The target is the phage XkdN-like protein from Clostridium.

Target sequence: MGRLYDIAGRLDNSKPEVKIDEEHIFKINTSKAVGLKIDDIHKDDKLGDFEKIDTVIKVALGPEAFDYIESLDLTIPNYTTIINTIMAALGDTSLEEVEEAAKDQNKKK

Starting minibinder sequence: NGMSLSEWARSFLVMLRLVLFYIEIKAEVPDVSFRLFYQAFRQVADKYADVMSEEEALEYLMDNKDLMLRLSREEVRREKRRRGLPQ

All structures and changes in binding described here are computed predictions, not laboratory measurements.

How does the binder mutant p.Phe12Gly/p.Tyr22Phe compare with the starting design?

Prediction: Predicted binding is essentially unchanged, so the starting design remains the current lead. Gly12 gives up the packing of Phe12 against target Ile53, Ile83 and Met87, only grazing the methionine, while Phe22 rests on target Gly91 as the tyrosine does. Binder Tyr38 gains a hydrogen bond to target Asp104, but the contacts do not clearly explain why losing a ring costs so little.

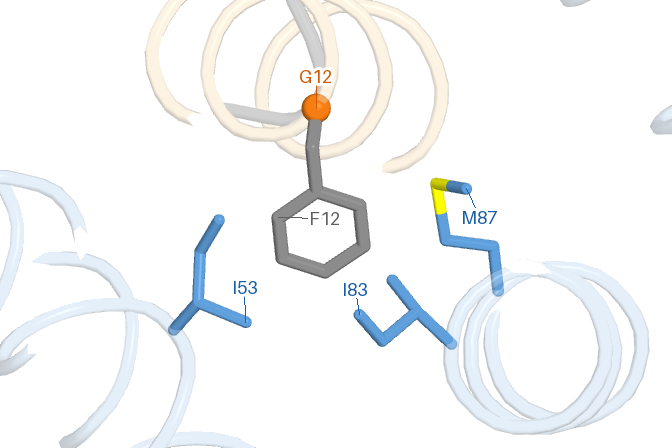
The p.Phe12Gly site, with the old side chain in gray, the new residue in orange, and target Ile53, Ile83 and Met87 in blue. The close-ups each come from a single predicted structure, whose polar contacts are dashed; a bond that most other predictions lack is treated as absent in the text.

What happens with p.Leu13His/p.Val19His?

Prediction: This mutant ranks far lower and is set aside. In the current lead, Leu13 lies against target Asp49, Lys52 and Ile53, and Val19 against target Met87 and Leu90. With both histidines, the binder cannot be placed reliably. Polar rings probably suit these largely hydrophobic contacts poorly, though neither replacement can be blamed alone.

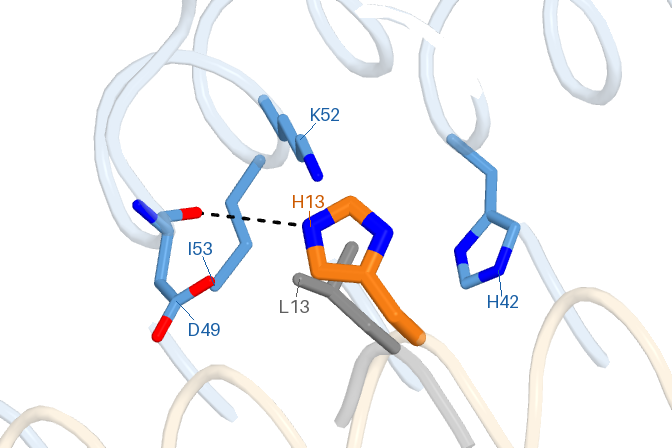
The p.Leu13His site with target His42, Asp49, Lys52 and Ile53.

Where does p.Arg42Val/p.Ala49Leu rank?

Prediction: It ranks about level with the current lead and is not kept. Val42, like the arginine, only brushes the target, and binder position 49 makes no lasting contact. Binder Arg35 gains salt bridges to target Glu97 and Glu100, while binder Ser11 loses a backbone hydrogen bond to target Gln105, so gains and losses may cancel.

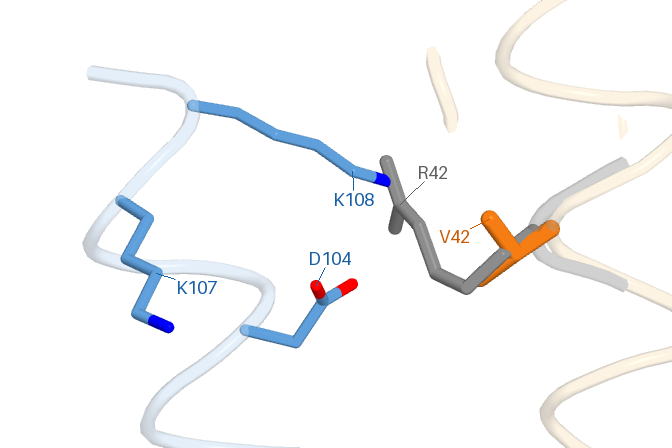
The p.Arg42Val replacement beside target Asp104, Lys107 and Lys108.

What does p.Leu5Phe do?

Prediction: It leaves predicted binding about the same, and Leu5 stays. The ring keeps the leucine's contact with target Phe50 and also reaches target Ile76, but the extra hydrophobic contact brings no evident benefit.

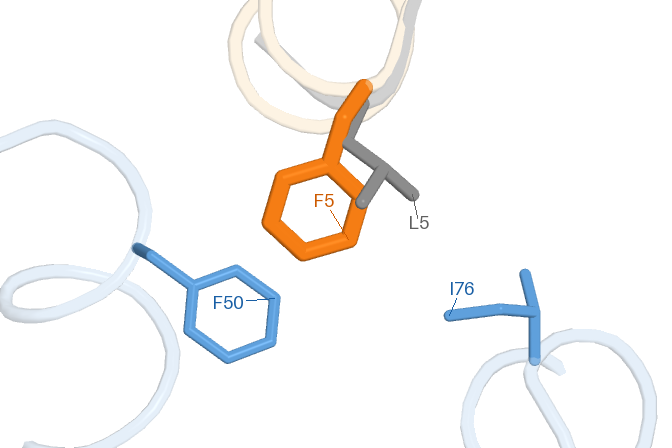
The p.Leu5Phe replacement with target Phe50 and Ile76.

How does p.Leu5Ala/p.Ser11Pro fare?

Prediction: Predicted binding is reduced, and the pair is dropped. Ala5 still meets target Phe50. Pro11 loses the backbone hydrogen bond between Ser11 and target Gln105, and only skims target Gln105 and Asn106. Proline lacks an amide hydrogen and may disturb the binder's first helix, although the smaller side chain at position 5 could also contribute.

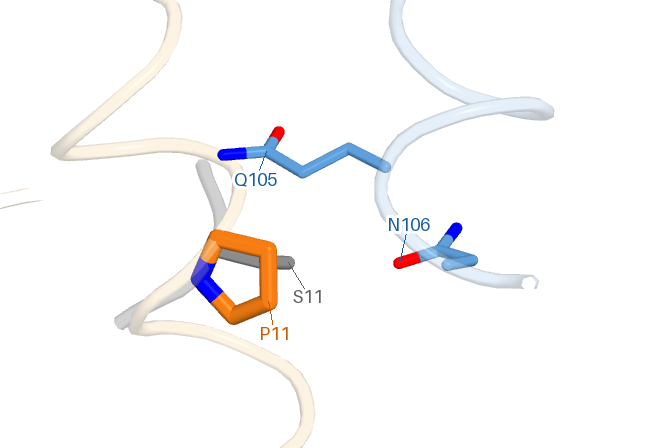
The p.Ser11Pro site with target Gln105 and Asn106.

What is the effect of p.Leu5Arg/p.Lys80Arg?

Prediction: The mutant is comparable by the score, so the current lead stands. Arg5 still lies against target Phe50, plausibly through the hydrocarbon part of its side chain. Binder position 80, in the fourth helix, has no consistent contact with the target as either residue.

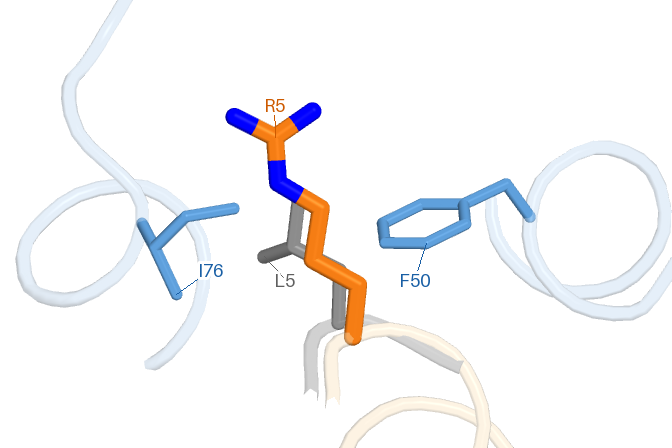
The p.Leu5Arg replacement near target Phe50 and Ile76.

Does p.Asn1Gly/p.Glu7Asp alter the ranking?

Prediction: The ranking hardly moves, and neither replacement is retained. Gly1 loses only a glancing contact with target Asn106, and binder position 7 does not engage the target steadily with either acid. There seems to be little at stake at these positions.

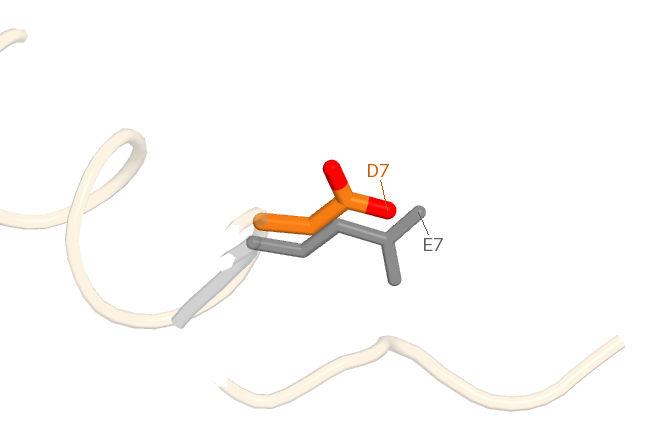
The p.Glu7Asp site, with no target residue close enough to draw.

What follows from p.Val19Ala?

Prediction: This mutant is inferior by the score, so Val19 stays. Valine touches both Met87 and Leu90 of the target, whereas alanine reaches only Met87. Other contacts shift in both directions: binder Leu20 picks up target Leu90, for example, and binder Met15 loses target Ala101. The branched side chain probably fills this hydrophobic patch better than a lone methyl group.

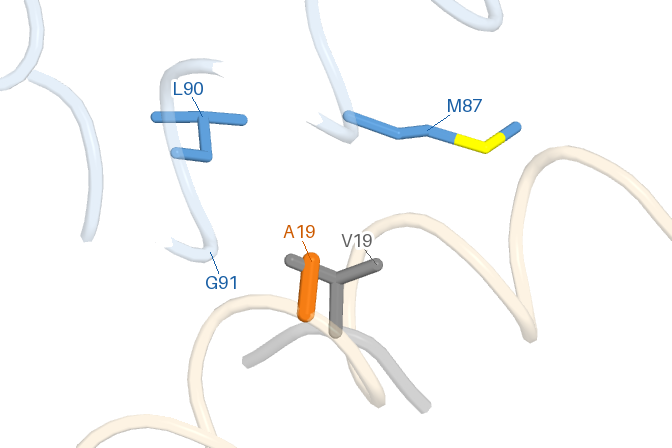
The p.Val19Ala replacement with target Met87, Leu90 and Gly91.

How does p.Glu54Asp compare with the current lead?

Prediction: Predicted binding is improved, and this mutant becomes the current lead. Asp54, in the third helix, keeps the hydrogen bond to target Gln105 without the glutamate's packing there. Binder Tyr38 moves its hydrogen bond from the backbone of target Ala101 to target Asp104, and binder Ser11 loses its backbone bond to target Gln105. The shorter, less flexible acid may hold its partner at less cost, but the contacts do not settle the reason.

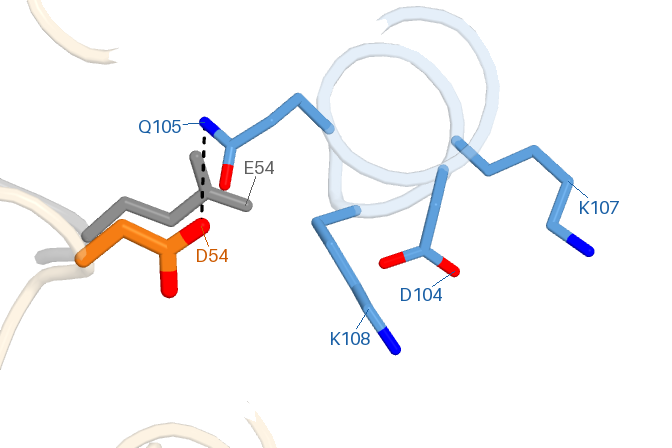
The p.Glu54Asp site with target Asp104, Gln105, Lys107 and Lys108.

What happens with p.Glu7Leu/p.Tyr22Leu?

Prediction: The pair ranks lower and is not carried forward. Binder position 7 still has no stable partner. Leu22 makes only slight contact with target Gly91, where Tyr22 sits closely, and binder Ile23 also loses its packing on that glycine. Glycine leaves the backbone exposed, a surface that a flat ring may cover better than a branched chain.

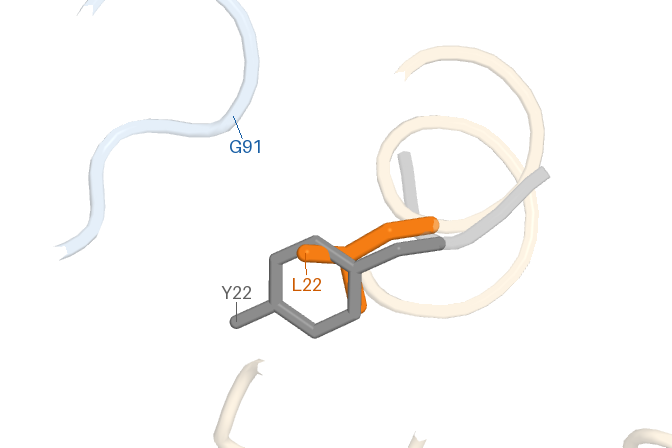
The p.Tyr22Leu replacement of the double mutant, with target Gly91.

What does p.Tyr22Leu do alone?

Prediction: It also reduces predicted binding, so Tyr22 stays. Binder positions 22 and 23 again loosen their contact with target Gly91, and binder Arg42 loses a salt bridge to target Asp104. This replacement is thus enough to cause a drop. Since Phe22 is tolerated in the first mutant, the ring probably matters more than its hydroxyl.

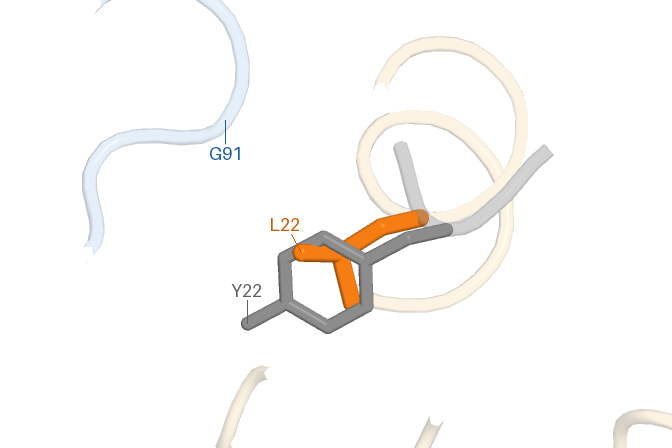
The single p.Tyr22Leu replacement beside target Gly91.

Where does p.Leu5Val/p.Glu7Gly rank?

Prediction: It roughly ties with the current lead and is not adopted. Leu5 touches target Phe50 and Ile76 in this background, and Val5 keeps only Phe50. Gly7, like the glutamate, has no regular target contact. New packing of binder Trp8 on target Ile83 and a salt bridge from binder Arg35 to target Glu97 may compensate.

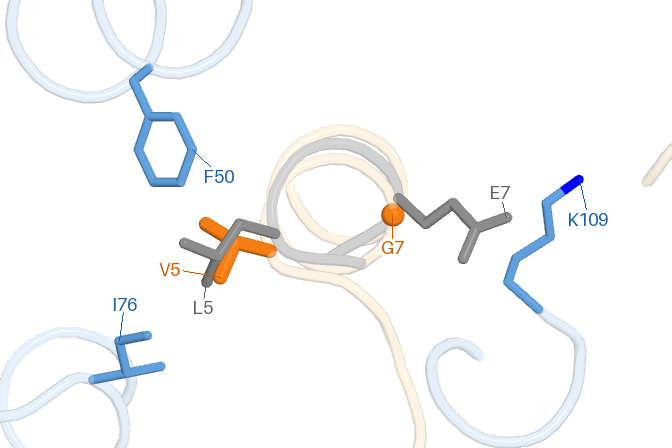
The p.Leu5Val/p.Glu7Gly replacements with target Phe50, Ile76 and Lys109.

What is the effect of p.Arg42Thr?

Prediction: Predicted binding is effectively unchanged, and Arg42 remains. In the current lead, this arginine forms a salt bridge with target Asp104 but also lies against the positively charged target Lys108. Thr42 merely grazes the aspartate, so removing an attraction and a repulsion together may balance out.

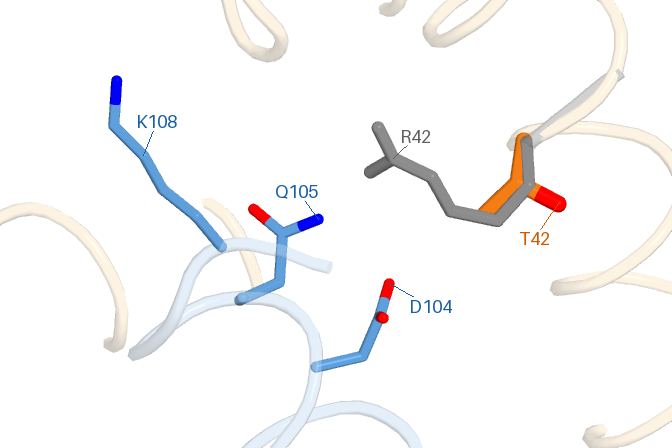
The p.Arg42Thr site with target Asp104, Gln105 and Lys108.

How does p.Phe12Tyr/p.Ile23Val fare?

Prediction: It is superior by the score, and both replacements enter the current lead. Before the change, Phe12 contacts target Ile53 and Thr80. Tyr12 leaves the isoleucine and spans target Thr80, Ile83, Met87 and Ala102. Val23 only brushes target Leu90 and Gly91, where Ile23 rests on the glycine, and binder Arg35 gains a salt bridge to target Glu97. The tyrosine's broader packing may help, but its share cannot be separated from the valine's.

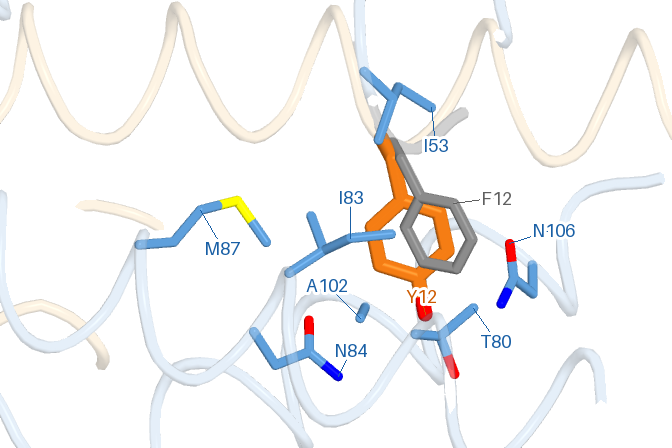
The p.Phe12Tyr replacement among target residues including Ile53, Thr80, Ile83, Met87 and Ala102.

What follows from p.Arg10His/p.Arg35Glu?

Prediction: Predicted binding is reduced, so both arginines stay. His10 loses the salt bridge to target Asp49. Glu35 keeps the packing and backbone hydrogen bond with target Glu97, but forfeits the salt bridges to target Glu97 and Glu100 and sets a negative charge beside the former. Poorer charge pairing is the likely cause, at either site or both.

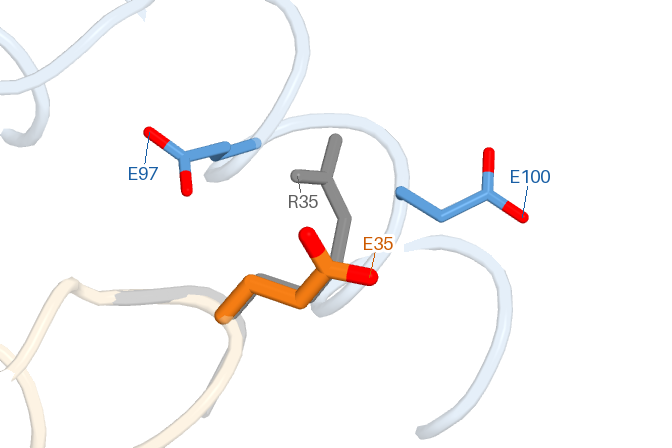
The p.Arg35Glu replacement with target Glu97 and Glu100.

Does p.Arg35Pro alter the ranking?

Prediction: The mutant ranks about the same and is not kept. Pro35 still leans on target Glu97 but makes neither salt bridge, while binder Ser11 gains hydrogen bonding to target Gln105. The Arg35 bridges therefore look dispensable, which suggests that the preceding drop comes from repulsion by Glu35, the loss of Arg10, or both.

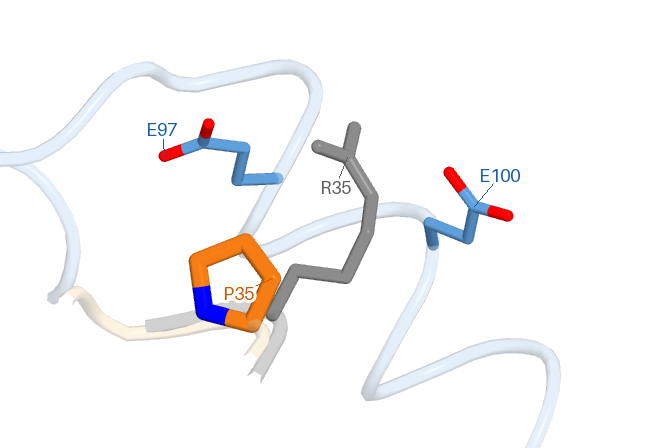
The p.Arg35Pro site beside target Glu97 and Glu100.

How does p.Leu13Trp/p.Phe34Ile compare with the current lead?

Prediction: By the score it is inferior, and it is set aside. Trp13 leaves target Asp49 and Ile53, keeps Lys52, and reaches target Ile38, Ile41, His42 and Val56, hydrogen bonding to the histidine. Ile34 holds target Thr93 and Glu97 but loses Val98 and Ala101, and binder Arg35 lets go of target Glu97. The tryptophan may be too bulky or the isoleucine too small; this pair cannot distinguish the two.

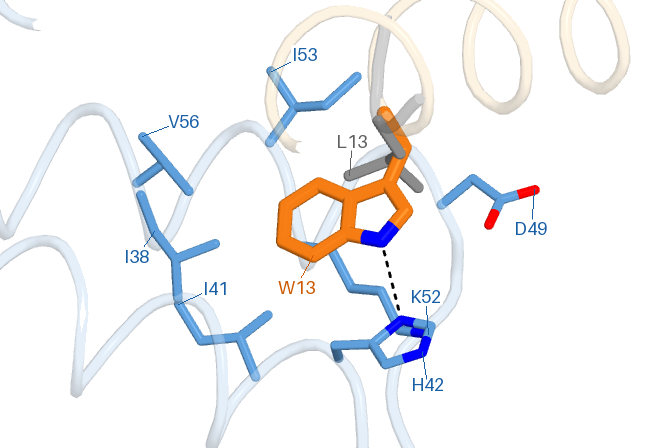
The p.Leu13Trp replacement with target Ile38, Ile41, His42, Asp49, Lys52, Ile53 and Val56.

What happens with p.Ser11Asn/p.Tyr12Val?

Prediction: This mutant ranks higher and takes over as the current lead. Asn11 preserves the serine's hydrogen bond to target Asn106 and adds packing against target Gln105. Val12 touches target Ile53 and Ile83, giving up the tyrosine's contacts with target Thr80, Met87 and Ala102. A compact hydrophobic residue beside a longer polar one may fit better, though neither replacement is tested alone.

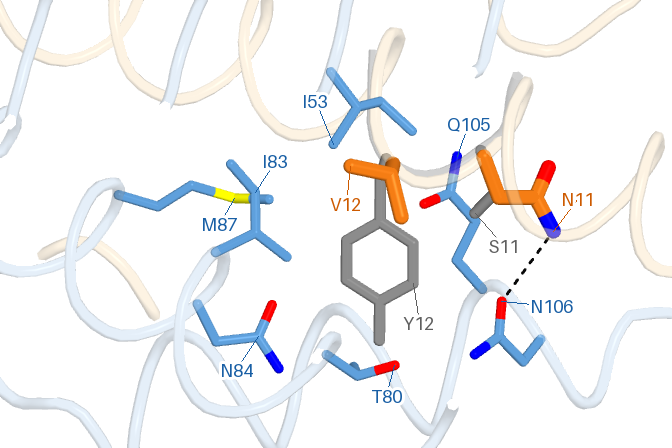
The p.Ser11Asn/p.Tyr12Val replacements with target residues including Ile53, Ile83, Met87, Gln105 and Asn106.

Where does p.Val12Ile/p.Tyr38His rank?

Prediction: It is about equal by the score, so the current lead stands. Ile12 adds target Met87 to the valine's contacts. His38 stays on target Ala101 but exchanges the tyrosine's packing and hydrogen bond with target Asp104 for a hydrogen bond to target Gln105. Binder Arg35 loses its salt bridges, again without an evident net cost.

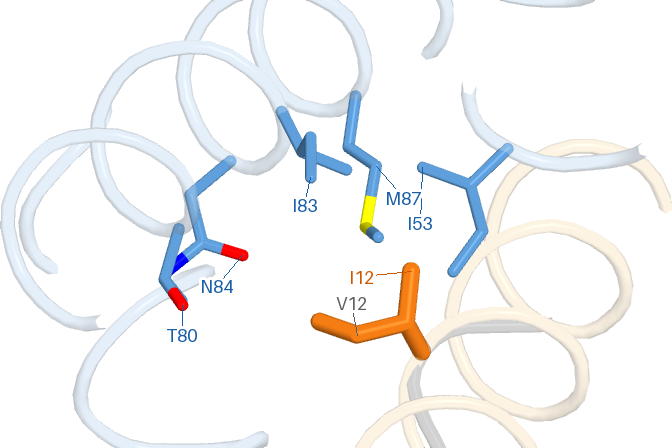
The p.Val12Ile site with target Ile53, Thr80, Ile83, Asn84 and Met87.

The best design overall carries p.Ser11Asn/p.Phe12Val/p.Ile23Val/p.Glu54Asp relative to the start. Its predicted binding is greatly improved, and its interface is modelled with confidence.

Final sequence: NGMSLSEWARNVLVMLRLVLFYVEIKAEVPDVSFRLFYQAFRQVADKYADVMSDEEALEYLMDNKDLMLRLSREEVRREKRRRGLPQ

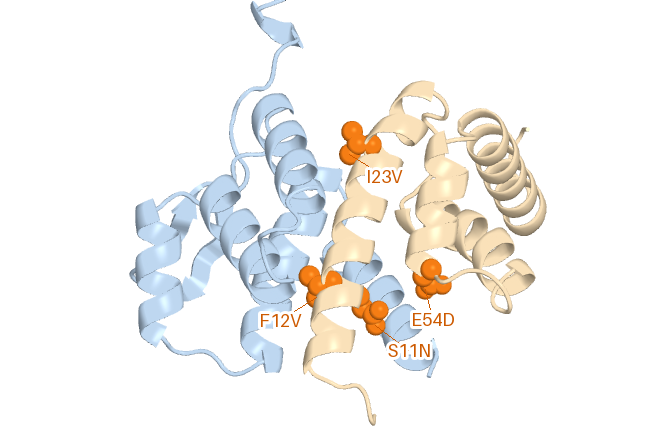
The whole final complex, with the target in pale blue, the binder in pale orange, and side chains that differ from the start as orange spheres.

The predictions favor a binder whose first helix presents a hydrophobic face to this target. Binder Trp8 lies against target Phe50, Ile53, Ile76 and Tyr79 and hydrogen bonds to target Thr80, and binder Leu13, Met15, Leu16, Val19 and Leu20 continue that face. Single replacements give the clearest support to valine at binder position 19, over target Met87 and Leu90, and an aromatic ring at 22, over target Gly91. From the second helix, Phe34 and Tyr38 cover the surface around target Val98, Ala101 and Asp104. The roles of binder Trp8, Met15, Leu16 and Leu20 rest on modelled contacts alone.

Among polar binder positions, the predictions favor aspartate over glutamate at 54 and, on evidence from paired replacements, asparagine at 11 and arginine at 10, the latter facing target Asp49. Binder position 12 accepts varied sizes, with valine in the best combination, and positions 5, 7 and 42 tolerate several side chains. The clearest things to avoid are alanine at 19 and leucine at 22. Also disfavored, though tested only as pairs, are histidines at 13 and 19, Trp13 with Ile34, Ala5 with Pro11, and His10 with Glu35, which puts an acid beside the target's glutamates.